# A nanobody against a Runella LytR/AlgR response regulator

The target is a LytR/AlgR family response regulator transcription factor from Runella, and the sequence shown may be one domain of it. The modelled site combines the C-terminal helix and tail, loops and a strand from the middle of the chain, and the N-terminal region.

Target sequence: METNLPSLKPQKLVEKTVTEEIVHIEGDGNYSRVVMLNGRFAVVTQNIQLLHQNLPPQFIRIHKSYVINVQYLAKILARQKMLLLTNGMRLPIARRRYTEVKNIFKNYQKSA

Starting nanobody (VHH): EVQLVESGGGLVQPGGSLRLSCAASGFTGGFYYLSWVRQAPGKGLEWVSYIFVYNGTTNYADSVKGRFTISRDNSKNTLYLQMNSLRAEDTASYYCARETFVRGGPDVWGQGTLVTVSS

Backbone model:
Amino acid sequence: METNLPSLKPQKLVEKTVTEEIVHIEGDGNYSRVVMLNGRFAVVTQNIQLLHQNLPPQFIRIHKSYVINVQYLAKILARQKMLLLTNGMRLPIARRRYTEVKNIFKNYQKSA
Amino acid sequence: EVQLVESGGGLVQPGGSLRLSCAASGFTGGFYYLSWVRQAPGKGLEWVSYIFVYNGTTNYADSVKGRFTISRDNSKNTLYLQMNSLRAEDTASYYCARETFVRGGPDVWGQGTLVTVSS
């Protein structure tokens, strides 16, 4: 039984626990699919741009149709201009966002 | 060696102001949060505020919105908490902490600095 008080959580950790289970979000017009760690998903009637605006800063827009949680970014497939998530998904990176996404991943990797 | 060291606590009257500092050393990158967390005497931990180091995004607990401001000086790796309009209920030990995205909460804590708001 753990007794570390810093790990027993304020209100922020309840919100963080929910967002930690989100791997990526796929947009399709007026709705979005929120894909979770266990392979389950929820469909919400809200476009991806609006959903992204309300998410913590670890969520990165990589494409008009995709937002990813950087926690689950495994690597960047530079030749294909795609990224690989830890759940095995491969998602395209929009050309105009490629440099930004690459720099974010480098910074994340440095953040030990 | 990563470290967080708080300073600036003290005794202040209700309605007064105080600025806390947290010197951060040994951290690399910026894809993490720096947070203020407080613990009132005999109570549990209460999250106060964070700043996301990479892009400066901030957030606050409802209990302190409009009164407290978190900020960071990138050149000095120093986190600040400006506390205005202080109330007795703000009396607590204030800790700065580093949080990542991994479950389990903060992985680095400072020693804390005591703020007492009293007539």
């Amino acid at each position: 039984m753990e007794t570390n008080l810093p790990s027993l959580k304020p209100q922020k950790l309840v919100e963080k626990t929910v967002t930690e289970e989100i791997v990526h979000i796929e947009g399709d017009g007026n709705y979005s699919r929120v894909v979770m760690l266990n392979g389950r998903f929820a469909v919400v009637t809200q476009n991806i741009q609006l959903l992204h605006q309300n998410l913590p800063p670890q969520f990165i827009r990589i494409h008009k149709s995709y937002v990813i949680n950087v926690q689950y970014l495994a690597k960047i497939l530079a030749r294909q201009k795609m990224l690989l998530l830890t759940n095995g998904m491969r998602l395209p990176i929009a050309r105009r966002r490629y440099t930004e996404v690459k720099n974010i991943f480098k910074n994340y990797q440095k953040s030990a | 060696e990563v470290q967080l060291v708080e300073s600036g606590g003290g005794l202040v009257q209700p309605g007064g102001s105080l600025r806390l500092s947290c010197a951060a050393s040994g951290f690399t990158g910026g894809f993490y949060y720096l947070s203020w967390v407080r613990q009132a005497p005999g109570k549990g931990l209460e999250w106060v505020s964070y700043i996301f180091v990479y892009n400066g995004t901030t957030n606050y607990a409802d209990s302190v919105k409009g009164r407290f401001t978190i900020s960071r000086d990138n050149s000095k790796n120093t986190l600040y908490l400006q506390m205005n309009s202080l109330r007795a209920e703000d009396t607590a030990s204030y800790y700065c902490a580093r949080e990542t995205f991994v479950r389990g909460g903060p992985d680095v804590w400072g020693q804390g600095t005591l703020v007492t708001v009293s007539s």

Every structure and effect on binding here is a presumably reasonable computed guess, not a measurement. Each candidate is made from the baseline, the best design so far, and compared with it. All edits are in the binder.

## CDR1 and CDR3

What happens with Gly29Ala + Tyr32Arg + Thr100Phe, spanning CDR1 and CDR3? The combination is predicted to weaken binding greatly. In the baseline, binder Gly29 and Tyr32 only graze the target's C-terminal end, while the Thr100 backbone hydrogen-bonds to target Lys16. All three side chains grow, so crowding is possible, but the candidate cannot be placed reliably and no single edit can be blamed.

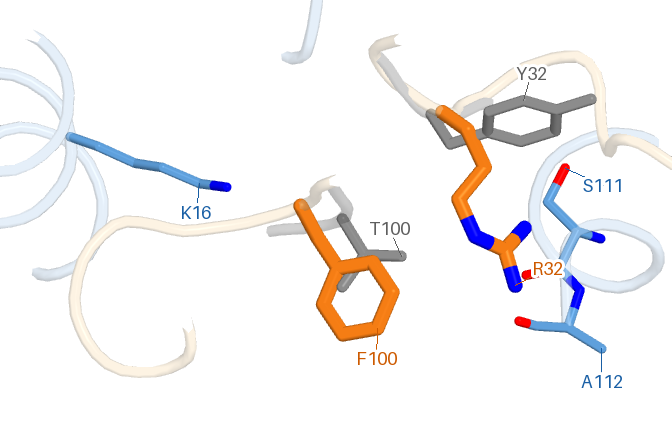
Thr100Phe and Tyr32Arg are overlaid on the baseline pose near target Lys16, Ser111 and Ala112, with old side chains gray, new ones orange and target residues blue. Only one of the repeated predictions is pictured each time, with dashes for its possible hydrogen bonds; a bond that most other predictions lack is treated as absent in the text.

How does Tyr33Gln + Phe101Asn + Arg103Asn fare in the same loops? It is strongly disfavored by the calculation. Binder Tyr33 originally rests on target Pro57 and hydrogen-bonds to Gln58. Binder Phe101 lies against target Gln58, Gln71 and Tyr108, and binder Arg103 forms a salt bridge with target Glu20. No dependable arrangement emerges with the three amides, perhaps because too much packing and charge pairing go at once.

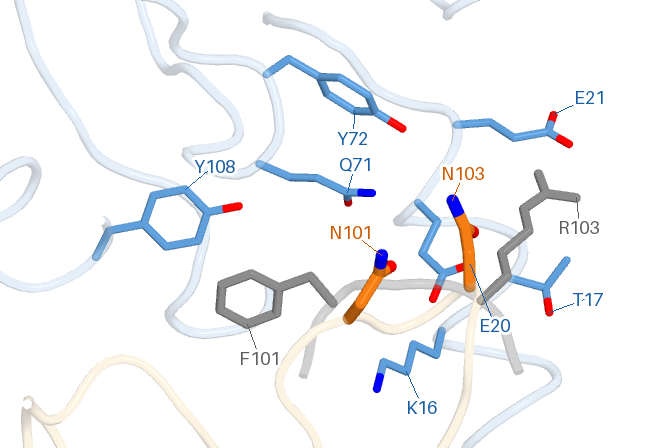
Phe101Asn and Arg103Asn are overlaid on the baseline pose near target Glu20, Gln71 and Tyr108.

What does Thr100Asp do alone in CDR3? It is expected to reduce affinity sharply. A carboxylate might seem a natural partner for target Lys16, but the original hydrogen bond uses the binder's backbone, so the side chain need not point at the lysine. The candidate's placement is uncertain, and the contacts do not explain the loss.

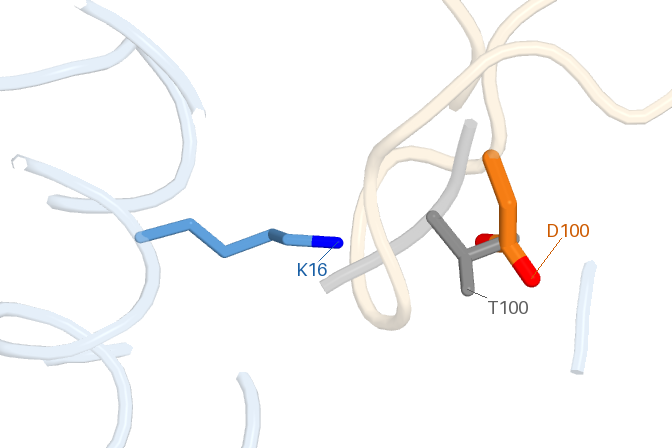
Thr100Asp is shown with target Lys16.

And Gly30Asn, in CDR1? This edit is computed to be highly unfavorable. The backbone of binder Gly30 hydrogen-bonds to target Asn107 and Ser111, whereas the asparagine version has no well-defined fit. Glycine allows close approach and unusual backbone angles, either of which may matter here.

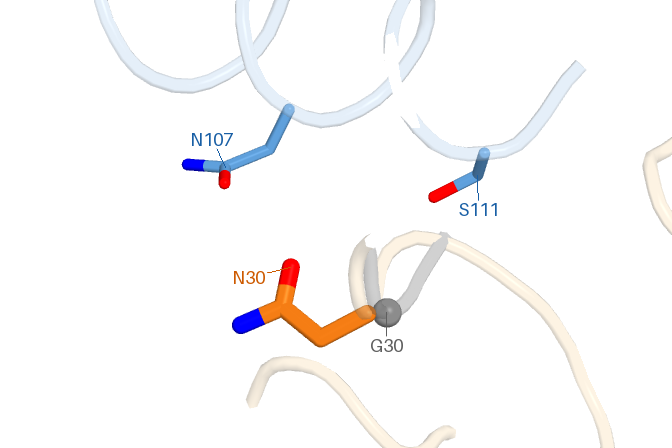
Gly30Asn is shown with target Asn107 and Ser111.

What follows from Arg98Met, at the base of CDR3? The candidate is a much poorer predicted binder. Binder Arg98 donates a hydrogen bond to the backbone of Ala112, the last residue of the target chain. Methionine keeps much of the length but has neither donor groups nor charge, which may be why the modelled complex becomes unreliable.

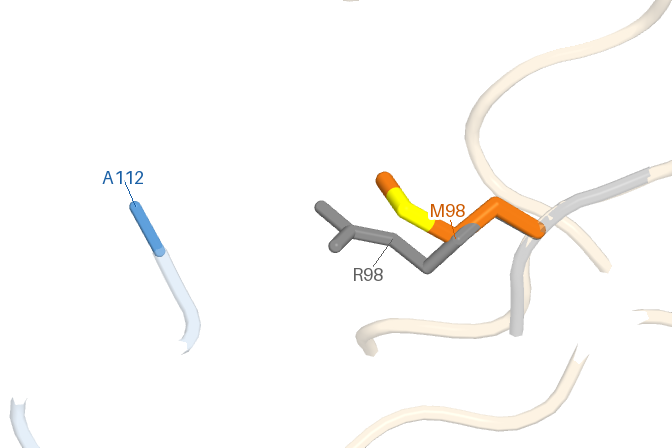
Arg98Met is overlaid on the baseline pose beside target Ala112.

## CDR2 and its neighboring loops

How do Phe52Leu + Asn55Leu + Phe101Tyr, in CDR2 and CDR3, compare with the baseline? Together they are predicted to weaken binding severely. Binder Phe52 sits against target Pro57, which binder Asn55 just brushes. Leucine at 52 gives up an aromatic face, a good partner for proline, while tyrosine at 101 adds a hydroxyl to a ring already in contact with the target. Without a trustworthy new pose, these effects cannot be separated.

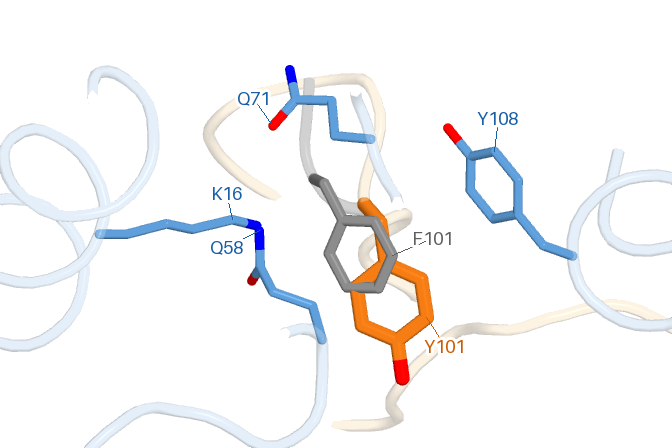
Phe101Tyr is overlaid on the baseline pose among target Lys16, Gln58, Gln71 and Tyr108.

What about Thr28Leu + Tyr32Trp + Asn55Asp, across CDR1 and CDR2? The calculation heavily disfavors this set. Binder Thr28 hydrogen-bonds to the backbone of target Lys110, which a leucine side chain cannot do, and the other two positions make only glancing contact. Losing that bond is a plausible contributor, though the candidate's own contacts are unresolved.

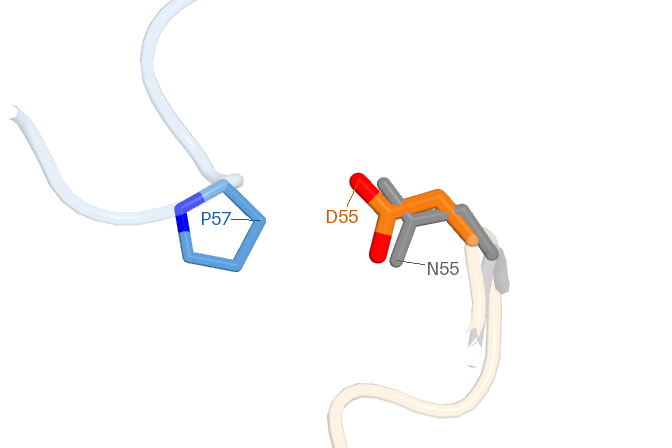
Asn55Asp is overlaid on the baseline pose next to target Pro57.

Where does Gly30Asn + Leu34Met + Gly104Pro, in CDR1 and CDR3, lead? It is expected to reduce affinity greatly. Binder Leu34 has no consistent target contact, while the Gly104 backbone hydrogen-bonds to target Lys9. Proline would stiffen that backbone and remove its amide hydrogen. No convincing complex results, but Gly30Asn has that effect alone, so little can be concluded about its companions.

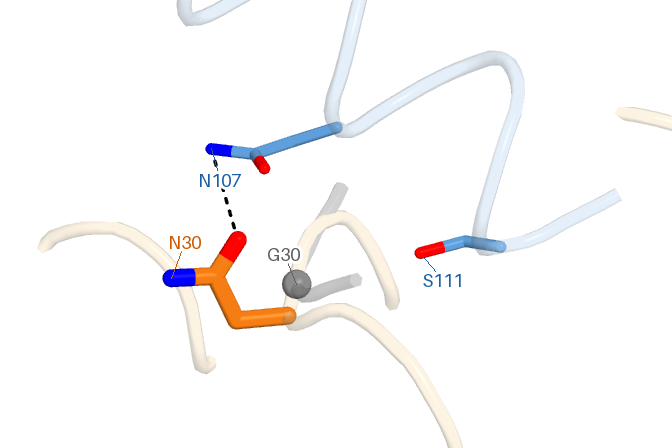
The Gly30Asn edit of this candidate is shown with target Asn107 and Ser111.

What is the effect of Gly29Val + Tyr50Ser + Asn55Trp, in CDR1 and CDR2? The result is a far poorer predicted binder. The edits remove the binder's Tyr50 ring from against target Lys12 and add bulk at two lightly contacting positions. Either could disturb the fit, but the new geometry is too uncertain to say. The starting design remains the baseline.

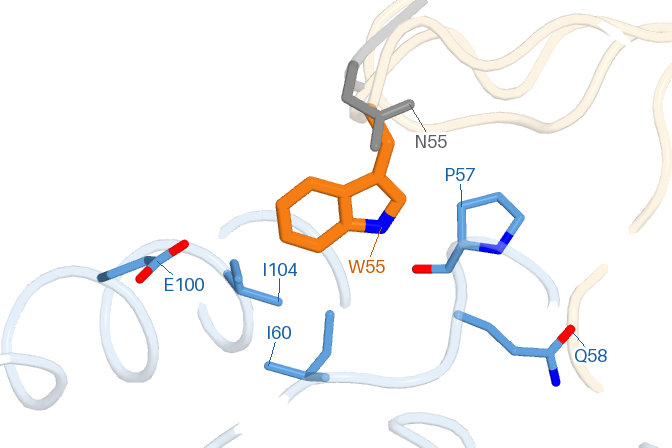
Asn55Trp is overlaid on the baseline pose near target Pro57, Gln58, Ile60 and Ile104.

## Around target Gln58, Tyr108 and Glu20

How does Phe101Thr fare alone in CDR3? It is predicted to strengthen binding, and the candidate becomes the baseline. The phenylalanine lies against target Gln58, Gln71 and Tyr108, whereas the threonine stays against Gln58 and hydrogen-bonds through its backbone to both glutamines.

The whole pose shifts too. Binder Tyr50 meets target Pro57 and binder Arg103 meets target Leu37, although binder Glu99 comes near the like-charged target Glu20. The smaller side chain probably lets the loop's backbone approach the glutamines.

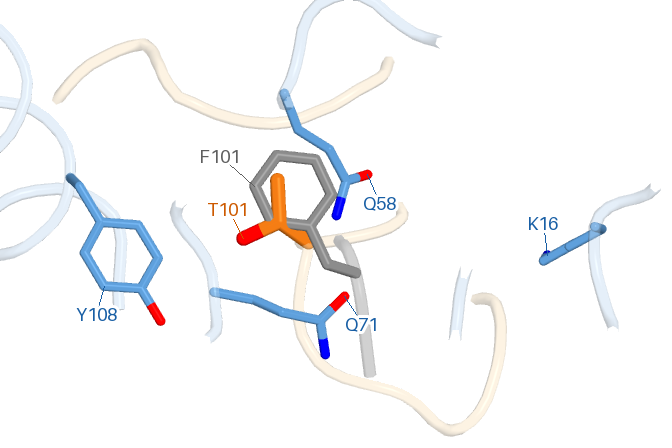
Phe101Thr is shown with target Lys16, Gln58, Gln71 and Tyr108.

What comes of Phe31Trp + Val102Arg, in CDR1 and CDR3? The pair is expected to enhance affinity and is carried forward. Binder Phe31 nestles among target Gln58, Val70, Ile104 and Tyr108. Tryptophan keeps these contacts and the backbone hydrogen bonds to target Asn107 and Ser111, and also reaches target Ile60.

Binder Arg102, like the valine, only skims the surface, while binder Arg98 regains its bond to target Ala112. Fuller occupation of a largely hydrophobic pocket is a likely explanation, though neither edit is tested alone.

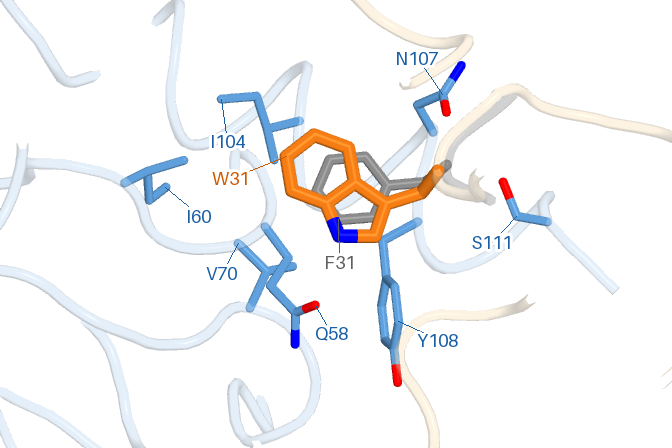
Phe31Trp is shown among target Gln58, Ile60, Val70, Ile104 and Tyr108.

How does the baseline respond to Asn59Val + Glu99Tyr + Pro106Tyr, in CDR2 and CDR3? The set is computed to be favorable, and all three edits are kept. Binder position 99 trades a salt bridge with target Lys16 for a hydrogen bond to target Glu20. Binder Tyr106 leans on target Leu5, where proline had no lasting contact, and binder position 59 has no steady partner before or after.

Nearby, binder Thr101 gains packing against target Gln71, and binder Arg102 bonds to the backbone of target Tyr108. Removing an acid near target Glu20 and adding hydrophobic contact may both help, but the credit cannot be divided.

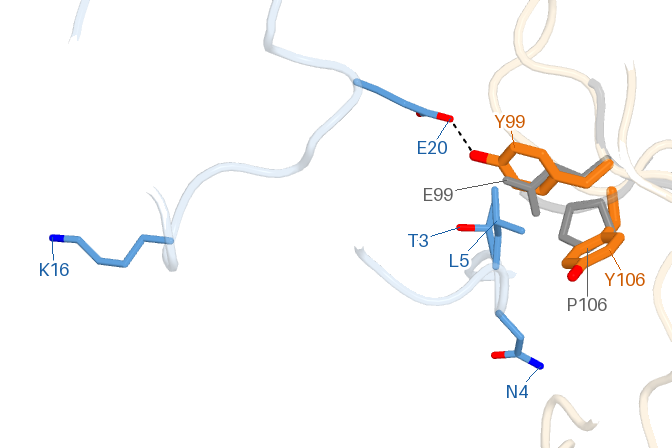
Glu99Tyr and Pro106Tyr are shown with target Leu5, Lys16 and Glu20.

## The target's Pro57 loop and the binder's CDR3

What does Tyr50Ile + Phe52Arg do in CDR2? It is predicted to weaken binding drastically. In the baseline, binder Phe52 covers target Pro57 and binder Tyr50 lightly touches it. With both rings gone, the binder has no settled position, which suggests that this proline prefers aromatic neighbors.

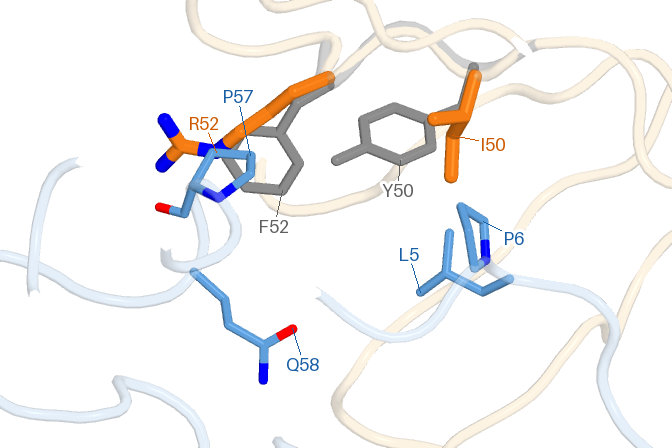
Tyr50Ile and Phe52Arg are overlaid on the baseline pose with target Leu5, Pro6, Pro57 and Gln58.

What about Gly105Gln, in CDR3? Predicted binding is essentially unchanged, so the baseline keeps its glycine. Neither residue makes sustained contact with the target. Binder Thr101 picks up a backbone hydrogen bond to target Gln71, without evident benefit.

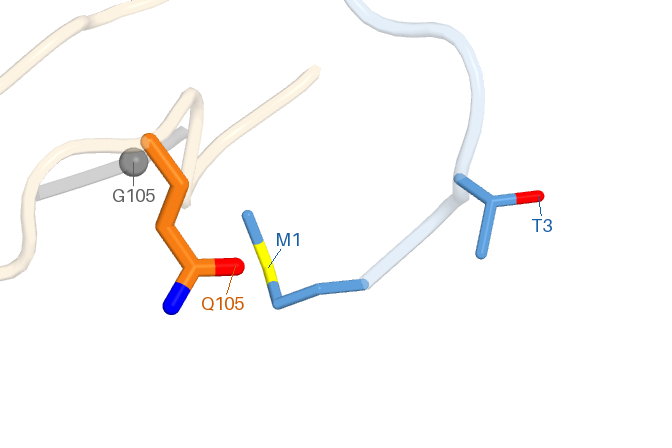
Gly105Gln is shown with target Met1 and Thr3.

How does Thr101Arg compare, in the same loop? It is expected to reduce affinity and is not kept. Threonine fits against target Gln58 and Gln71. Arginine retains Gln58 packing, hydrogen-bonds to target Thr19 and Gln58, and forms a salt bridge with target Glu20, but loses Gln71. That loss, or the cost of immobilizing and desolvating a long charged side chain, may outweigh the new bonds.

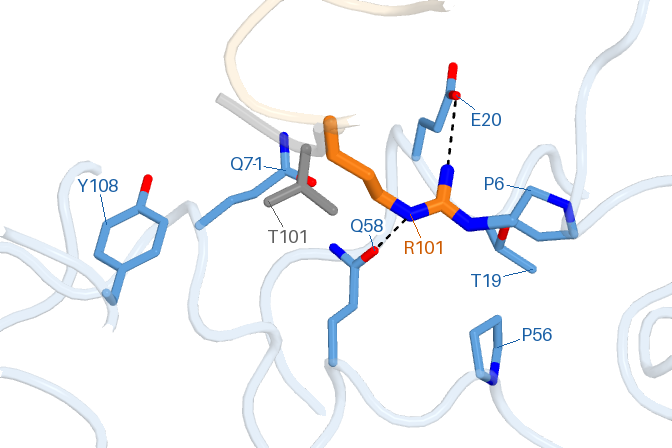
Thr101Arg is shown with target Thr19, Glu20, Gln58 and Gln71.

What results from Thr57Val + Thr101Asp, in CDR2 and CDR3? The pair is disfavored by the calculation, and the baseline stands. Binder residue 57 rests on target Pro57 either way. Binder Asp101 keeps the packing against target Gln58 and Gln71 and adds a backbone hydrogen bond to the latter. The contacts do not explain the decline, although partly burying a charge could contribute.

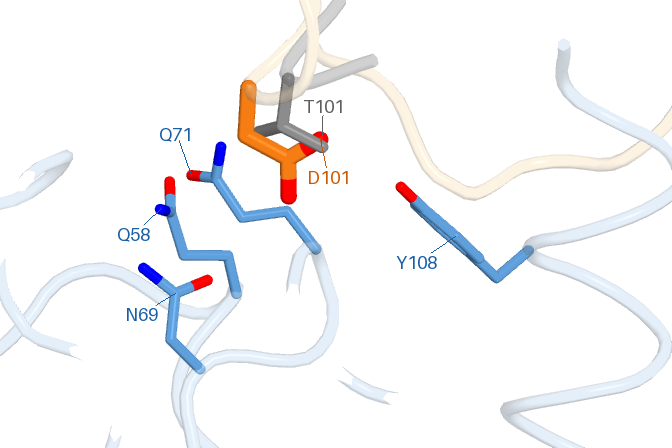
Thr101Asp is shown with target Gln58, Asn69, Gln71 and Tyr108.

## The whole interface

The best design carries Phe31Trp + Asn59Val + Glu99Tyr + Phe101Thr + Val102Arg + Pro106Tyr. It is a far better predicted binder than the starting nanobody, and its interface is modelled with confidence.

Final sequence: EVQLVESGGGLVQPGGSLRLSCAASGFTGGWYYLSWVRQAPGKGLEWVSYIFVYNGTTVYADSVKGRFTISRDNSKNTLYLQMNSLRAEDTASYYCARYTTRRGGYDVWGQGTLVTVSS

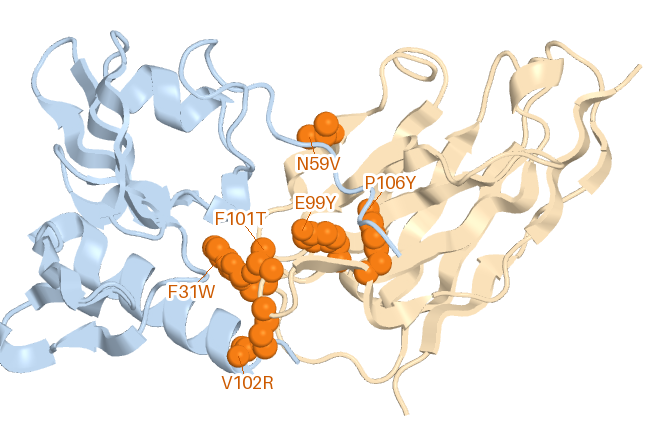
The final complex shows the target in pale blue and the binder in pale orange, with side chains that differ from the start as orange spheres.

In CDR1, the predictions favor a large aromatic at binder position 31, with tryptophan reaching target Ile60, Val70, Ile104 and Tyr108. They also favor keeping binder Thr28, Gly30 and, in CDR3, Arg98, which hydrogen-bond to the target's C-terminal end. The best design retains the rings of binder Tyr33 and Phe52 on target Pro57, and binder Tyr54 on target Ile104 and Asn107.

In CDR3, the predictions favor compact, neutral threonine at binder position 101, against target Gln58 and Gln71. Binder Tyr99 bonding to target Glu20, binder Arg102 bonding to the backbone of target Tyr108 and Ser111, and binder Tyr106 on target Leu5 are supported, like Trp31, only as parts of combinations.

The clearest edits to avoid, each disfavored alone, are Gly30Asn, Arg98Met, Thr100Asp and Thr101Arg. Combined edits also argue, less directly, against aspartate at binder position 101 and against stripping the aromatic rings from around target Pro57.